The target is a ubiquitin-like domain-containing protein from Ochrophyta.

Target sequence: MSMYVRLKRKSTTIFLHVEPSDNFQSIKQRAAPLLKTEPGQIGLFTSEDKARELVDLATVGDQEILNDQVLYMVLRKGGDSYEDVEIPMYTEYGGDEKEGR

Starting minibinder sequence: SKEIAELALKVIREVIAEVAKEYGLGTEKANKLIAERAKKRLEELKKEGVPVQFYIEMMENLKKNPDNMKDMDKPRVILL

A model of the two together, with the target as the first chain:
């Protein structure tokens, strides 16, 4: 059974084929050219609030990443800190849904 | 491989364009139809020896979760 994750940053989405044995360093190495940056500049998180960073040596399997899971991708701001994650759309008006597409 | 991923995305984008012309985009019906037609085309490539099984399985998953097909319709989509 093959597995992929969705790496999301701003308007970019990468559907990335992964194996449970892949570590996040290898994932960053694959994403870095697409972002025109170095792997060390990339942070990966399971949530928008950046509560849980996926560290380089951990694996997809060790972190219990699910098929089709969104991973939030951010870049360092020229230092040790990361940019803010782009937040998924919530409406403040009582849950208006997106109109058709 | 990068070449197979680019071919798969090309196929998916061609199907998106066809469905857009016929039904428009953004509906659950359109998203399911994109996934089904793209899967069929990728299955044809597989029969010809192109190693696209991963992308066939991706389309199967997106058919079951059609809202996630919206990510394929965005201008900055990349398959790897």
């Amino acid at each position: 059974m093959s597995m992929y994750v969705r790496l999301k940053r701003k308007s970019t989405t990468i559907f990335l084929h992964v194996e449970p044995s892949d570590n996040f360093q290898s994932i960053k190495q694959r994403a870095a050219p697409l972002l025109k940056t170095e792997p060390g500049q990339i942070g990966l998180f399971t949530s928008e609030d950046k509560a849980r960073e996926l560290v380089d040596l951990a694996t997809v399997g060790d972190q219990e990443i699910l098929n089709d899971q969104v991973l939030y991708m951010v870049l360092r701001k020229g230092g040790d800190s990361y940019e803010d994650v782009e937040i998924p759309m919530y409406t403040e008006y009582g849950g208006d849904e997106k109109e058709g597409r | 491989s990068k070449e197979i991923a680019e071919l798969a995305l090309k196929v998916i984008r061609e199907v998106i364009a066809e469905v857009a012309k016929e039904y428009g985009l953004g509906t659950e019906k359109a998203n399911k139809l994109i996934a089904e037609r793209a899967k069929k085309r990728l299955e044809e490539l597989k029969k010809e020896g192109v190693p696209v099984q991963f992308y066939i399985e991706m389309m199967e998953n997106l058919k079951k979760n059609p809202d996630n097909m919206k990510d394929m319709d965005k201008p900055r989509v990349i398959l790897l």

All structures and binding effects here are computed predictions, so experiments might show something different.

Problem: Is a candidate with tyrosine in place of the binder's Thr27 predicted to improve on the starting design?

Solution: No, it is a predicted step backward. Thr27 lies in a loop with no lasting target contact, yet with tyrosine the binder cannot be placed reliably. The contacts do not explain why. Threonine stays.

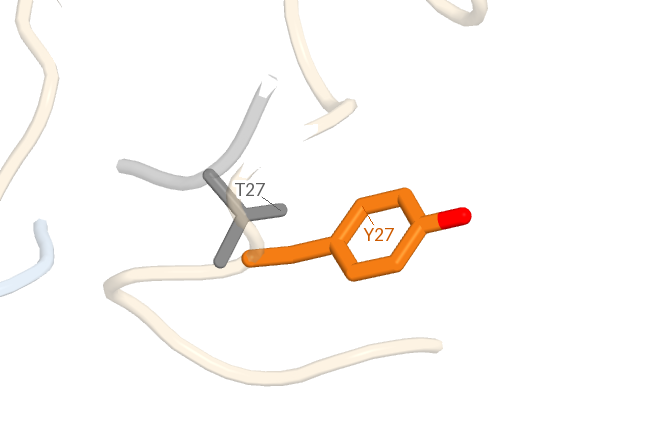
Tyrosine (orange) in place of Thr27 (gray), overlaid on the earlier pose; target residues, blue in close-ups, are too distant to appear. Dashes in these pictures mark polar contacts in a single prediction; the text counts only contacts that most of the models share.

Problem: Does arginine in place of the binder's Leu80 improve predicted binding, or is it a liability?

Solution: It improves predicted binding and is carried forward. At the end of the binder's strand, leucine rests against target Ile14, Leu16 and Leu34. Arginine retains the Leu34 contact and the backbone hydrogen bonds to target Phe15 and His17. Its charged tip may suit the exposed chain end, though no new contact explains the gain.

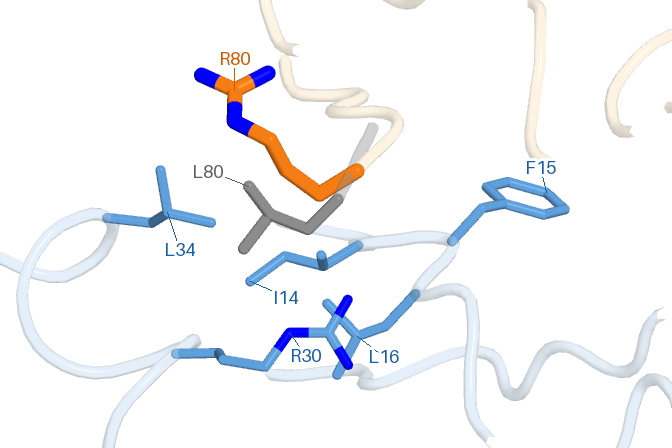
Arginine in place of Leu80, with target Ile14, Phe15, Leu16, Arg30 and Leu34.

Problem: Is glutamine in place of the binder's Phe54 likely to harm binding?

Solution: Yes, severe harm is predicted. Phe54, in the third helix, lies against target Ser2, Tyr4 and His17. Glutamine leaves the binding arrangement uncertain, perhaps because a flexible amide cannot replace the ring's broad surface. The swap is dropped.

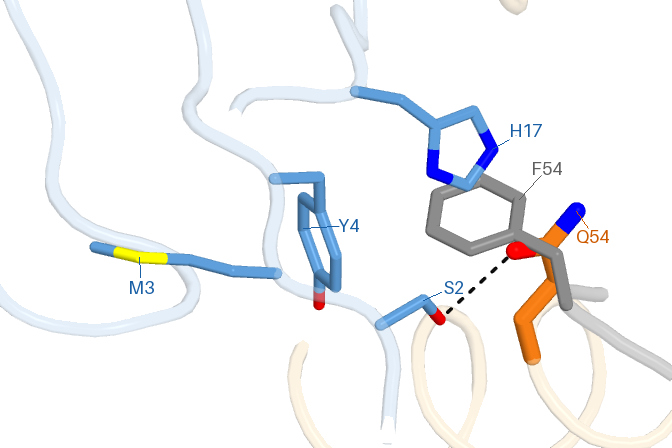
Glutamine in place of Phe54, with target Ser2, Met3, Tyr4 and His17.

Problem: With asparagine in place of Phe54, should we expect the binder to improve?

Solution: No, expect a steep decline. No dependable complex emerges. Short, polar asparagine probably cannot cover target Ser2, Tyr4 and His17 as the ring does, and phenylalanine remains.

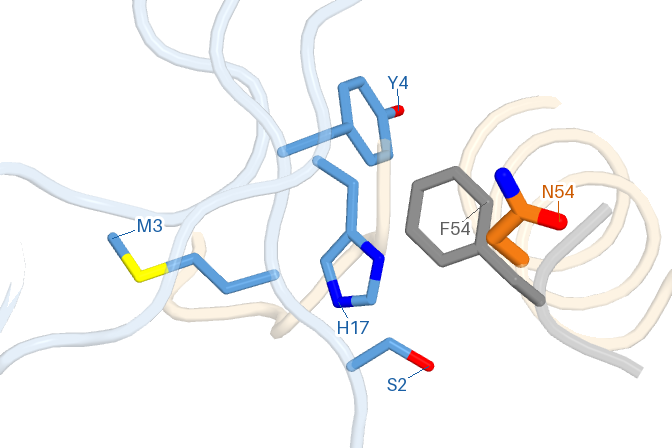
Asparagine in place of Phe54, overlaid on the earlier pose beside target Ser2, Met3, Tyr4 and His17.

Problem: Does tyrosine in place of the binder's Asn31 leave binding intact?

Solution: No, it greatly impairs predicted binding. Asn31, in the second helix, only grazes target Tyr93, and the candidate has no reliable placement. A bulky ring might disturb the binder's fold, but so faint a contact explains little. Asparagine stays.

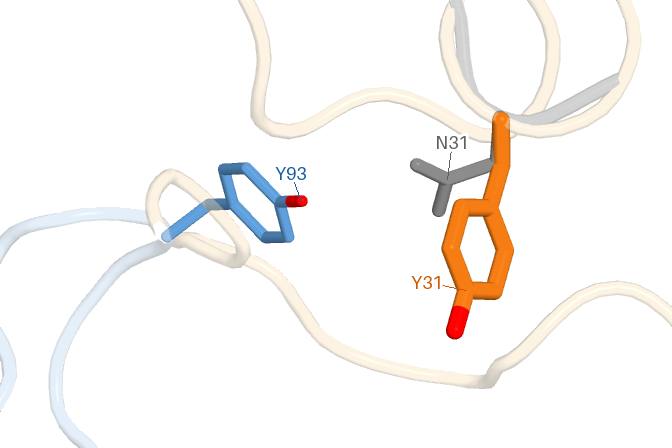
Tyrosine in place of Asn31, overlaid on the earlier pose near target Tyr93.

Problem: Is glutamine in place of the binder's Arg13 predicted to improve on the best design so far?

Solution: Yes, an improvement is predicted, and Gln13 joins Arg80. Neither side chain at this first-helix position keeps in touch with the target. The swap removes a positive charge, but the contacts offer no reason for the gain.

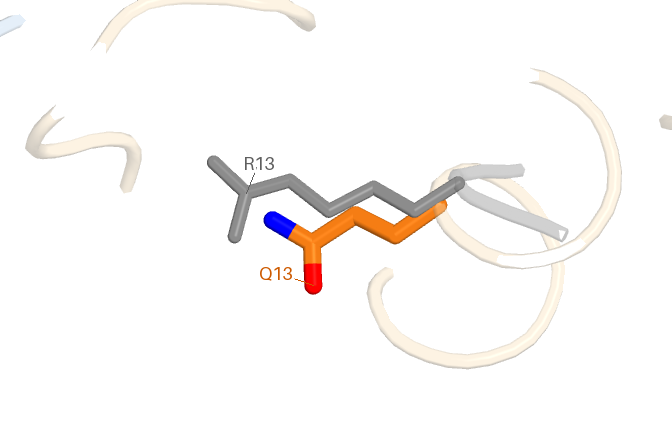
Glutamine in place of Arg13, with no target residue near enough to draw.

Problem: Does tyrosine in place of the binder's Phe54 help binding, or is it a liability?

Solution: It is a major predicted liability and is discarded. Although tyrosine keeps the ring, the fit against target Ser2, Tyr4 and His17 gives way to an uncertain complex. Together with the amide swaps, this suggests that the site wants a ring without added polarity or length.

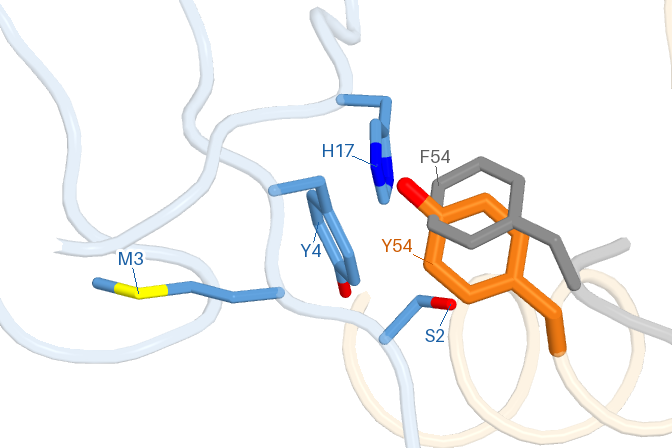
Tyrosine in place of Phe54, with target Ser2, Met3, Tyr4 and His17.

Problem: Is putting leucine back in place of the binder's Arg80 likely to harm binding?

Solution: Yes, the predicted harm is large, so Arg80 stays. Leucine preserves the backbone bonds to target Phe15 and His17 and the contact with Leu34, and also reaches target Leu16 and Arg30. Both comparisons at this position thus favor arginine despite leucine's wider packing, a preference the contacts leave unexplained.

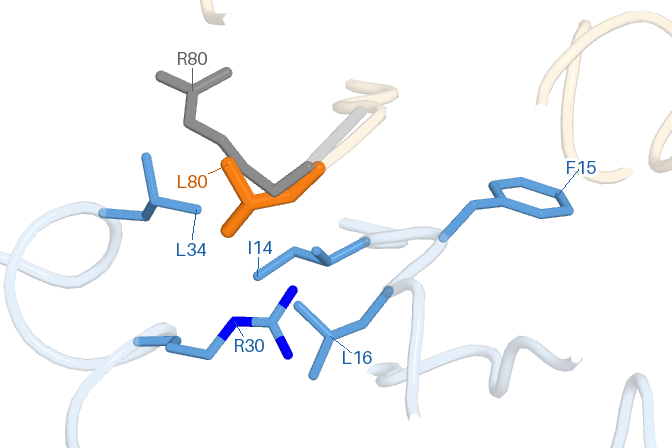
Leucine in place of Arg80, with target Ile14, Phe15, Leu16, Arg30 and Leu34.

Problem: If we put arginine in place of Glu57, should we expect a better binder?

Solution: No, expect a much poorer one. Glu57, in the third helix, hydrogen-bonds to target Ser2, whereas arginine yields no trustworthy arrangement. The reversed charge or longer side chain may be unwelcome beside the target's amino terminus. Glutamate is retained.

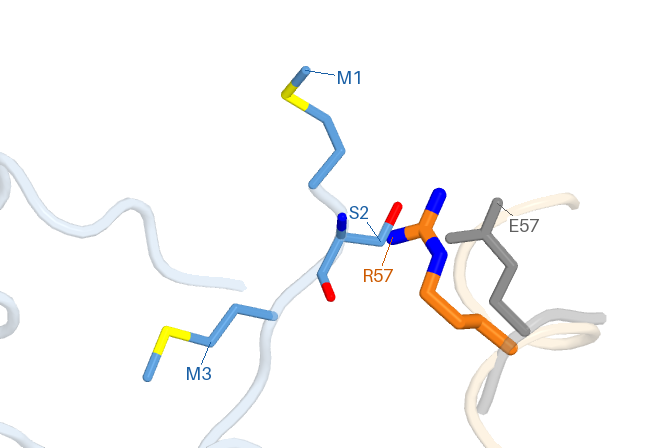
Arginine in place of Glu57, overlaid on the earlier pose beside target Met1, Ser2 and Met3.

Problem: Does phenylalanine in place of the binder's Pro66 preserve binding?

Solution: No, predicted binding suffers badly. Pro66 has no persistent target contact, yet the swap leaves the binder's position in doubt. Proline, which stays, may help shape the fourth helix, where the interface residues Asn68 and Asp71 also sit.

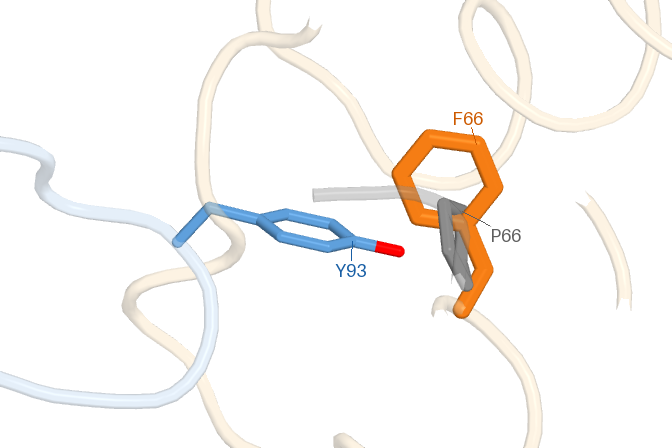
Phenylalanine in place of Pro66, overlaid on the earlier pose near target Tyr93.

Problem: Is phenylalanine in place of the binder's Asp73 predicted to beat the best design so far?

Solution: Yes, it is a predicted improvement and is kept. Neither residue at this fourth-helix position steadily engages the target, but binder Pro75 now settles against target Ser11. The benefit may be indirect, through the shape of the loop leading into the strand.

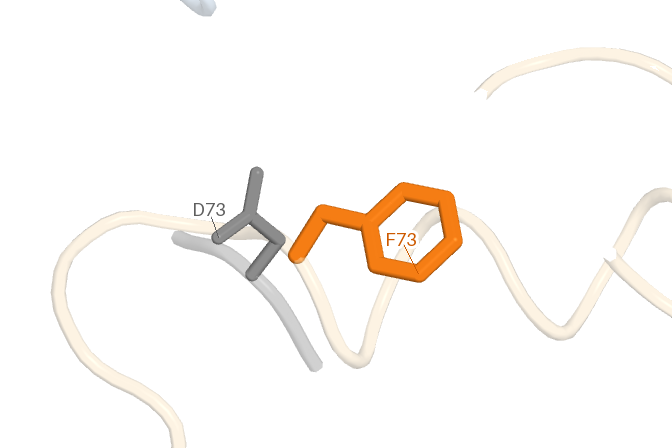
Phenylalanine in place of Asp73, with no target residue close enough to show.

Problem: Does serine in place of the binder's Arg76 aid binding, or hinder it?

Solution: It greatly hinders predicted binding and is dropped. Arg76, in the strand, pairs its backbone with target Ser11 and Thr13 and leans on Thr12. Serine merely brushes target Thr13 and Phe15. Binder Asp71 also loses its packing against target Arg6, as does binder Pro75 against target Ser11. Arginine's long side chain may hold the strand in position for backbone pairing.

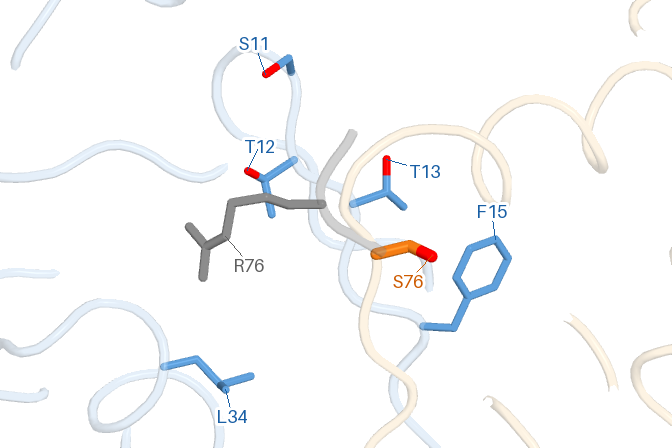
Serine in place of Arg76, with target Ser11, Thr12, Thr13, Phe15 and Leu34.

Problem: Is serine in place of the binder's Glu57 likely to be harmful?

Solution: No, it is predicted to be about neutral, and the best design so far stands. Glutamate's hydrogen bonds to target Ser2 vanish, serine forms no lasting contact, and binder Lys74 comes near the similarly charged target Lys8. Those bonds seem dispensable, so their loss alone probably does not explain arginine's effect here.

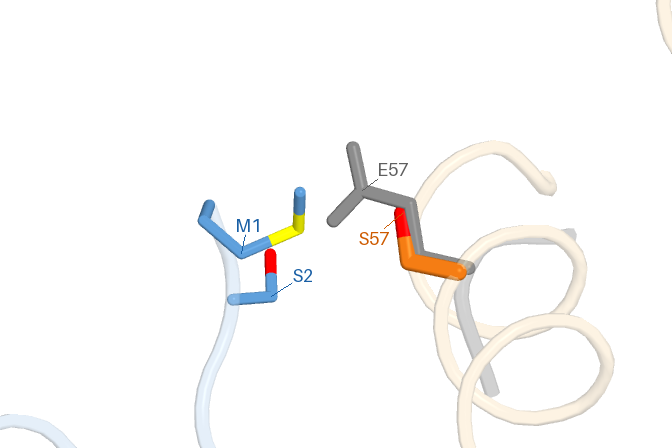
Serine in place of Glu57, with target Met1 and Ser2.

Problem: With isoleucine in place of Glu57, should we expect the binder to improve?

Solution: No, expect no meaningful change. Isoleucine rests against target Ser2 instead of hydrogen-bonding to it. The position appears to accept acidic, small polar and branched nonpolar side chains alike. Glu57 stays.

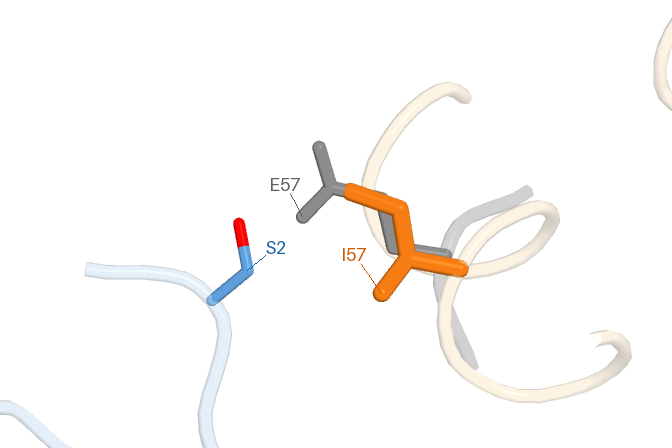
Isoleucine in place of Glu57, with target Ser2.

Problem: Does aspartate in place of the binder's Asn68 leave binding intact?

Solution: No, it impairs predicted binding. From the fourth helix, Asn68 hydrogen-bonds to target Arg6 and Asp68. Aspartate still touches both and forms a salt bridge with Arg6, but sets a negative charge beside the target's Asp68. The neutral amide, which stays, probably suits these oppositely charged neighbors because it can both donate and accept hydrogen bonds.

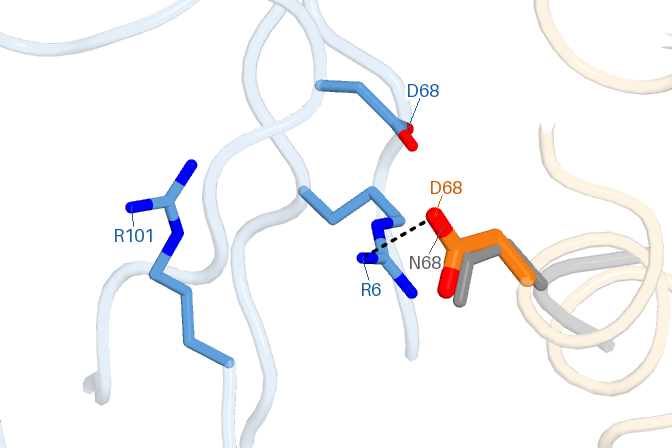
Aspartate in place of binder Asn68, with target Arg6, Asp68 and Arg101.

Problem: Is glutamine in place of the binder's Asp71 predicted to improve on the best design so far?

Solution: No, a large step backward is predicted. Asp71, in the fourth helix, forms salt bridges with target Arg6 and Lys8 and nestles against Thr13 and Phe15. Glutamine gives no convincing complex, probably because it lacks the charge that complements this basic patch. Aspartate remains.

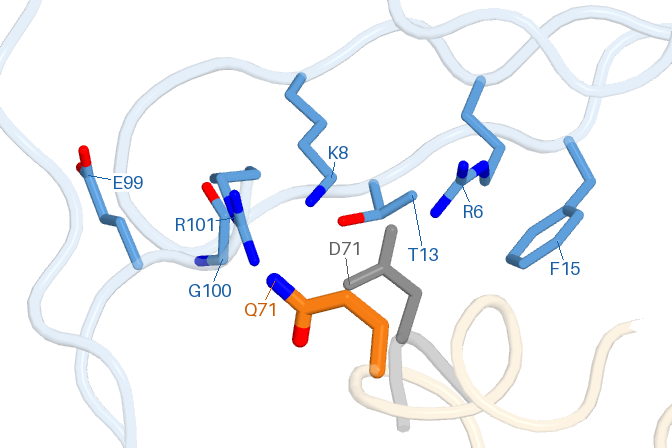
Glutamine in place of Asp71, overlaid on the earlier pose, with target residues including Arg6, Lys8, Thr13 and Phe15.

Problem: Does phenylalanine in place of the binder's Arg76 improve binding, or is it a liability?

Solution: It is a serious predicted liability and is not kept. Arginine's backbone pairing with target Ser11 and Thr13 and its contact with Thr12 give way to packing against target Phe15. The binder shifts: its Val77 and Leu79 form backbone bonds with target Phe15, while its Asp71, Pro75 and Val77 lose packing contacts. As with serine, removing arginine seems to unsettle the strand's alignment.

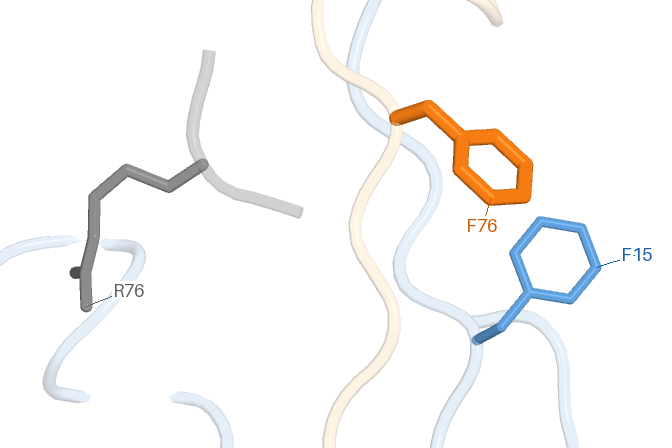
Phenylalanine in place of Arg76, with target Phe15 and the earlier binder overlaid on the new pose.

Problem: Is glutamine in place of the binder's Lys74 likely to harm binding?

Solution: No, it is predicted to be beneficial and is carried forward. Lys74, in the loop before the strand, only skims target Ser11 and Thr13. Glutamine lies against target Tyr90, which also gains a hydrogen bond from binder Asp71. These contacts may explain the gain, along with the removal of a positive charge near target Lys8.

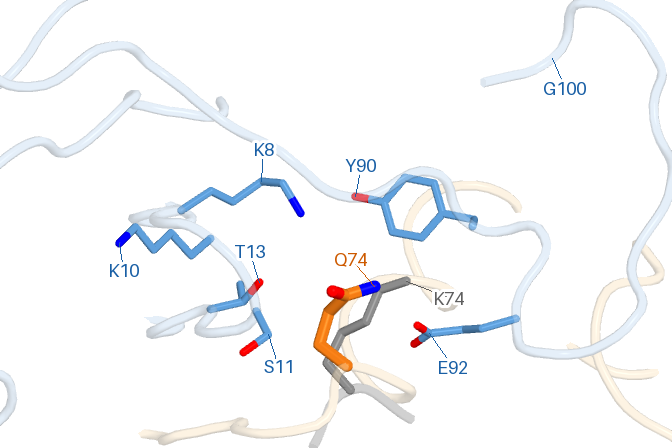
Glutamine in place of Lys74, with target residues including Lys8, Ser11, Thr13 and Tyr90.

Problem: If we put leucine in place of Lys70, should we expect a better binder?

Solution: No, expect much the same. Lys70, in the fourth helix, lies along target Tyr90 and Tyr93. Leucine touches only Tyr90, and binder Asp71 loses its hydrogen bond to that residue. Nonpolar packing may offset these losses, or they may matter little. Lys70 stays.

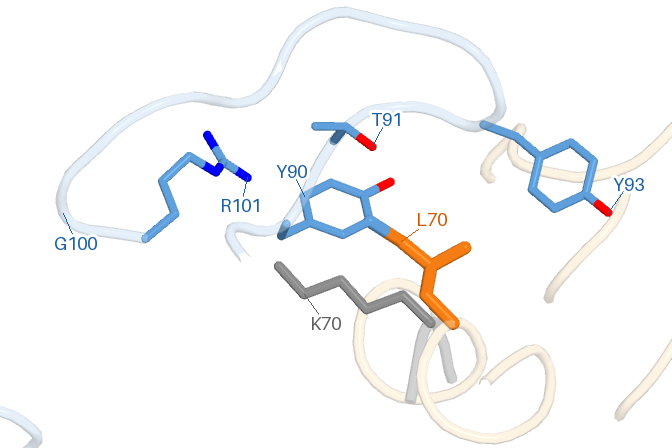
Leucine in place of Lys70, with target residues including Tyr90, Thr91 and Tyr93.

The best design overall has glutamine in place of Arg13, phenylalanine in place of Asp73, glutamine in place of Lys74 and arginine in place of Leu80. It is predicted to be far better than the start, with a confidently modelled interface.

Final sequence: SKEIAELALKVIQEVIAEVAKEYGLGTEKANKLIAERAKKRLEELKKEGVPVQFYIEMMENLKKNPDNMKDMFQPRVILR

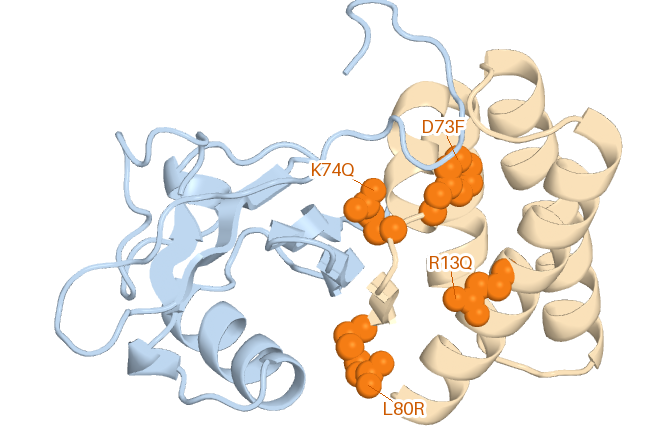
The final complex, with the target pale blue, the binder pale orange and side chains that differ from the start as orange spheres.

The predictions favor a binder whose strand, residues 76 to 80, pairs its backbone with target Ser11, Thr13, Phe15 and His17. Arginine is preferred at both ends, over serine or phenylalanine at 76 and over leucine at 80. The binder's nonpolar Met58, Met72, Val77 and Leu79 surround target Phe15, and its Ile78 meets target Ile14 and Leu34, though no swap tests these positions.

In the binder's helices, the predictions favor phenylalanine at 54 against target Tyr4 and His17, a neutral amide at 68 beside target Arg6 and Asp68, and negatively charged aspartate at 71 facing target Arg6 and Lys8. In the adjoining loop, neutral glutamine at 74 suits the surface near target Tyr90. Binder Gln13 and Phe73 are favored without steady contacts of their own, while positions 57 and 70 allow some variety.

The predictions argue against polar replacements for the binder's Phe54, even tyrosine, and against arginine at 57, aspartate at 68 or loss of the charge at 71. They also disfavor the aromatic swaps tried at binder positions 27, 31 and 66, even though the original residues there have little or no contact with the target.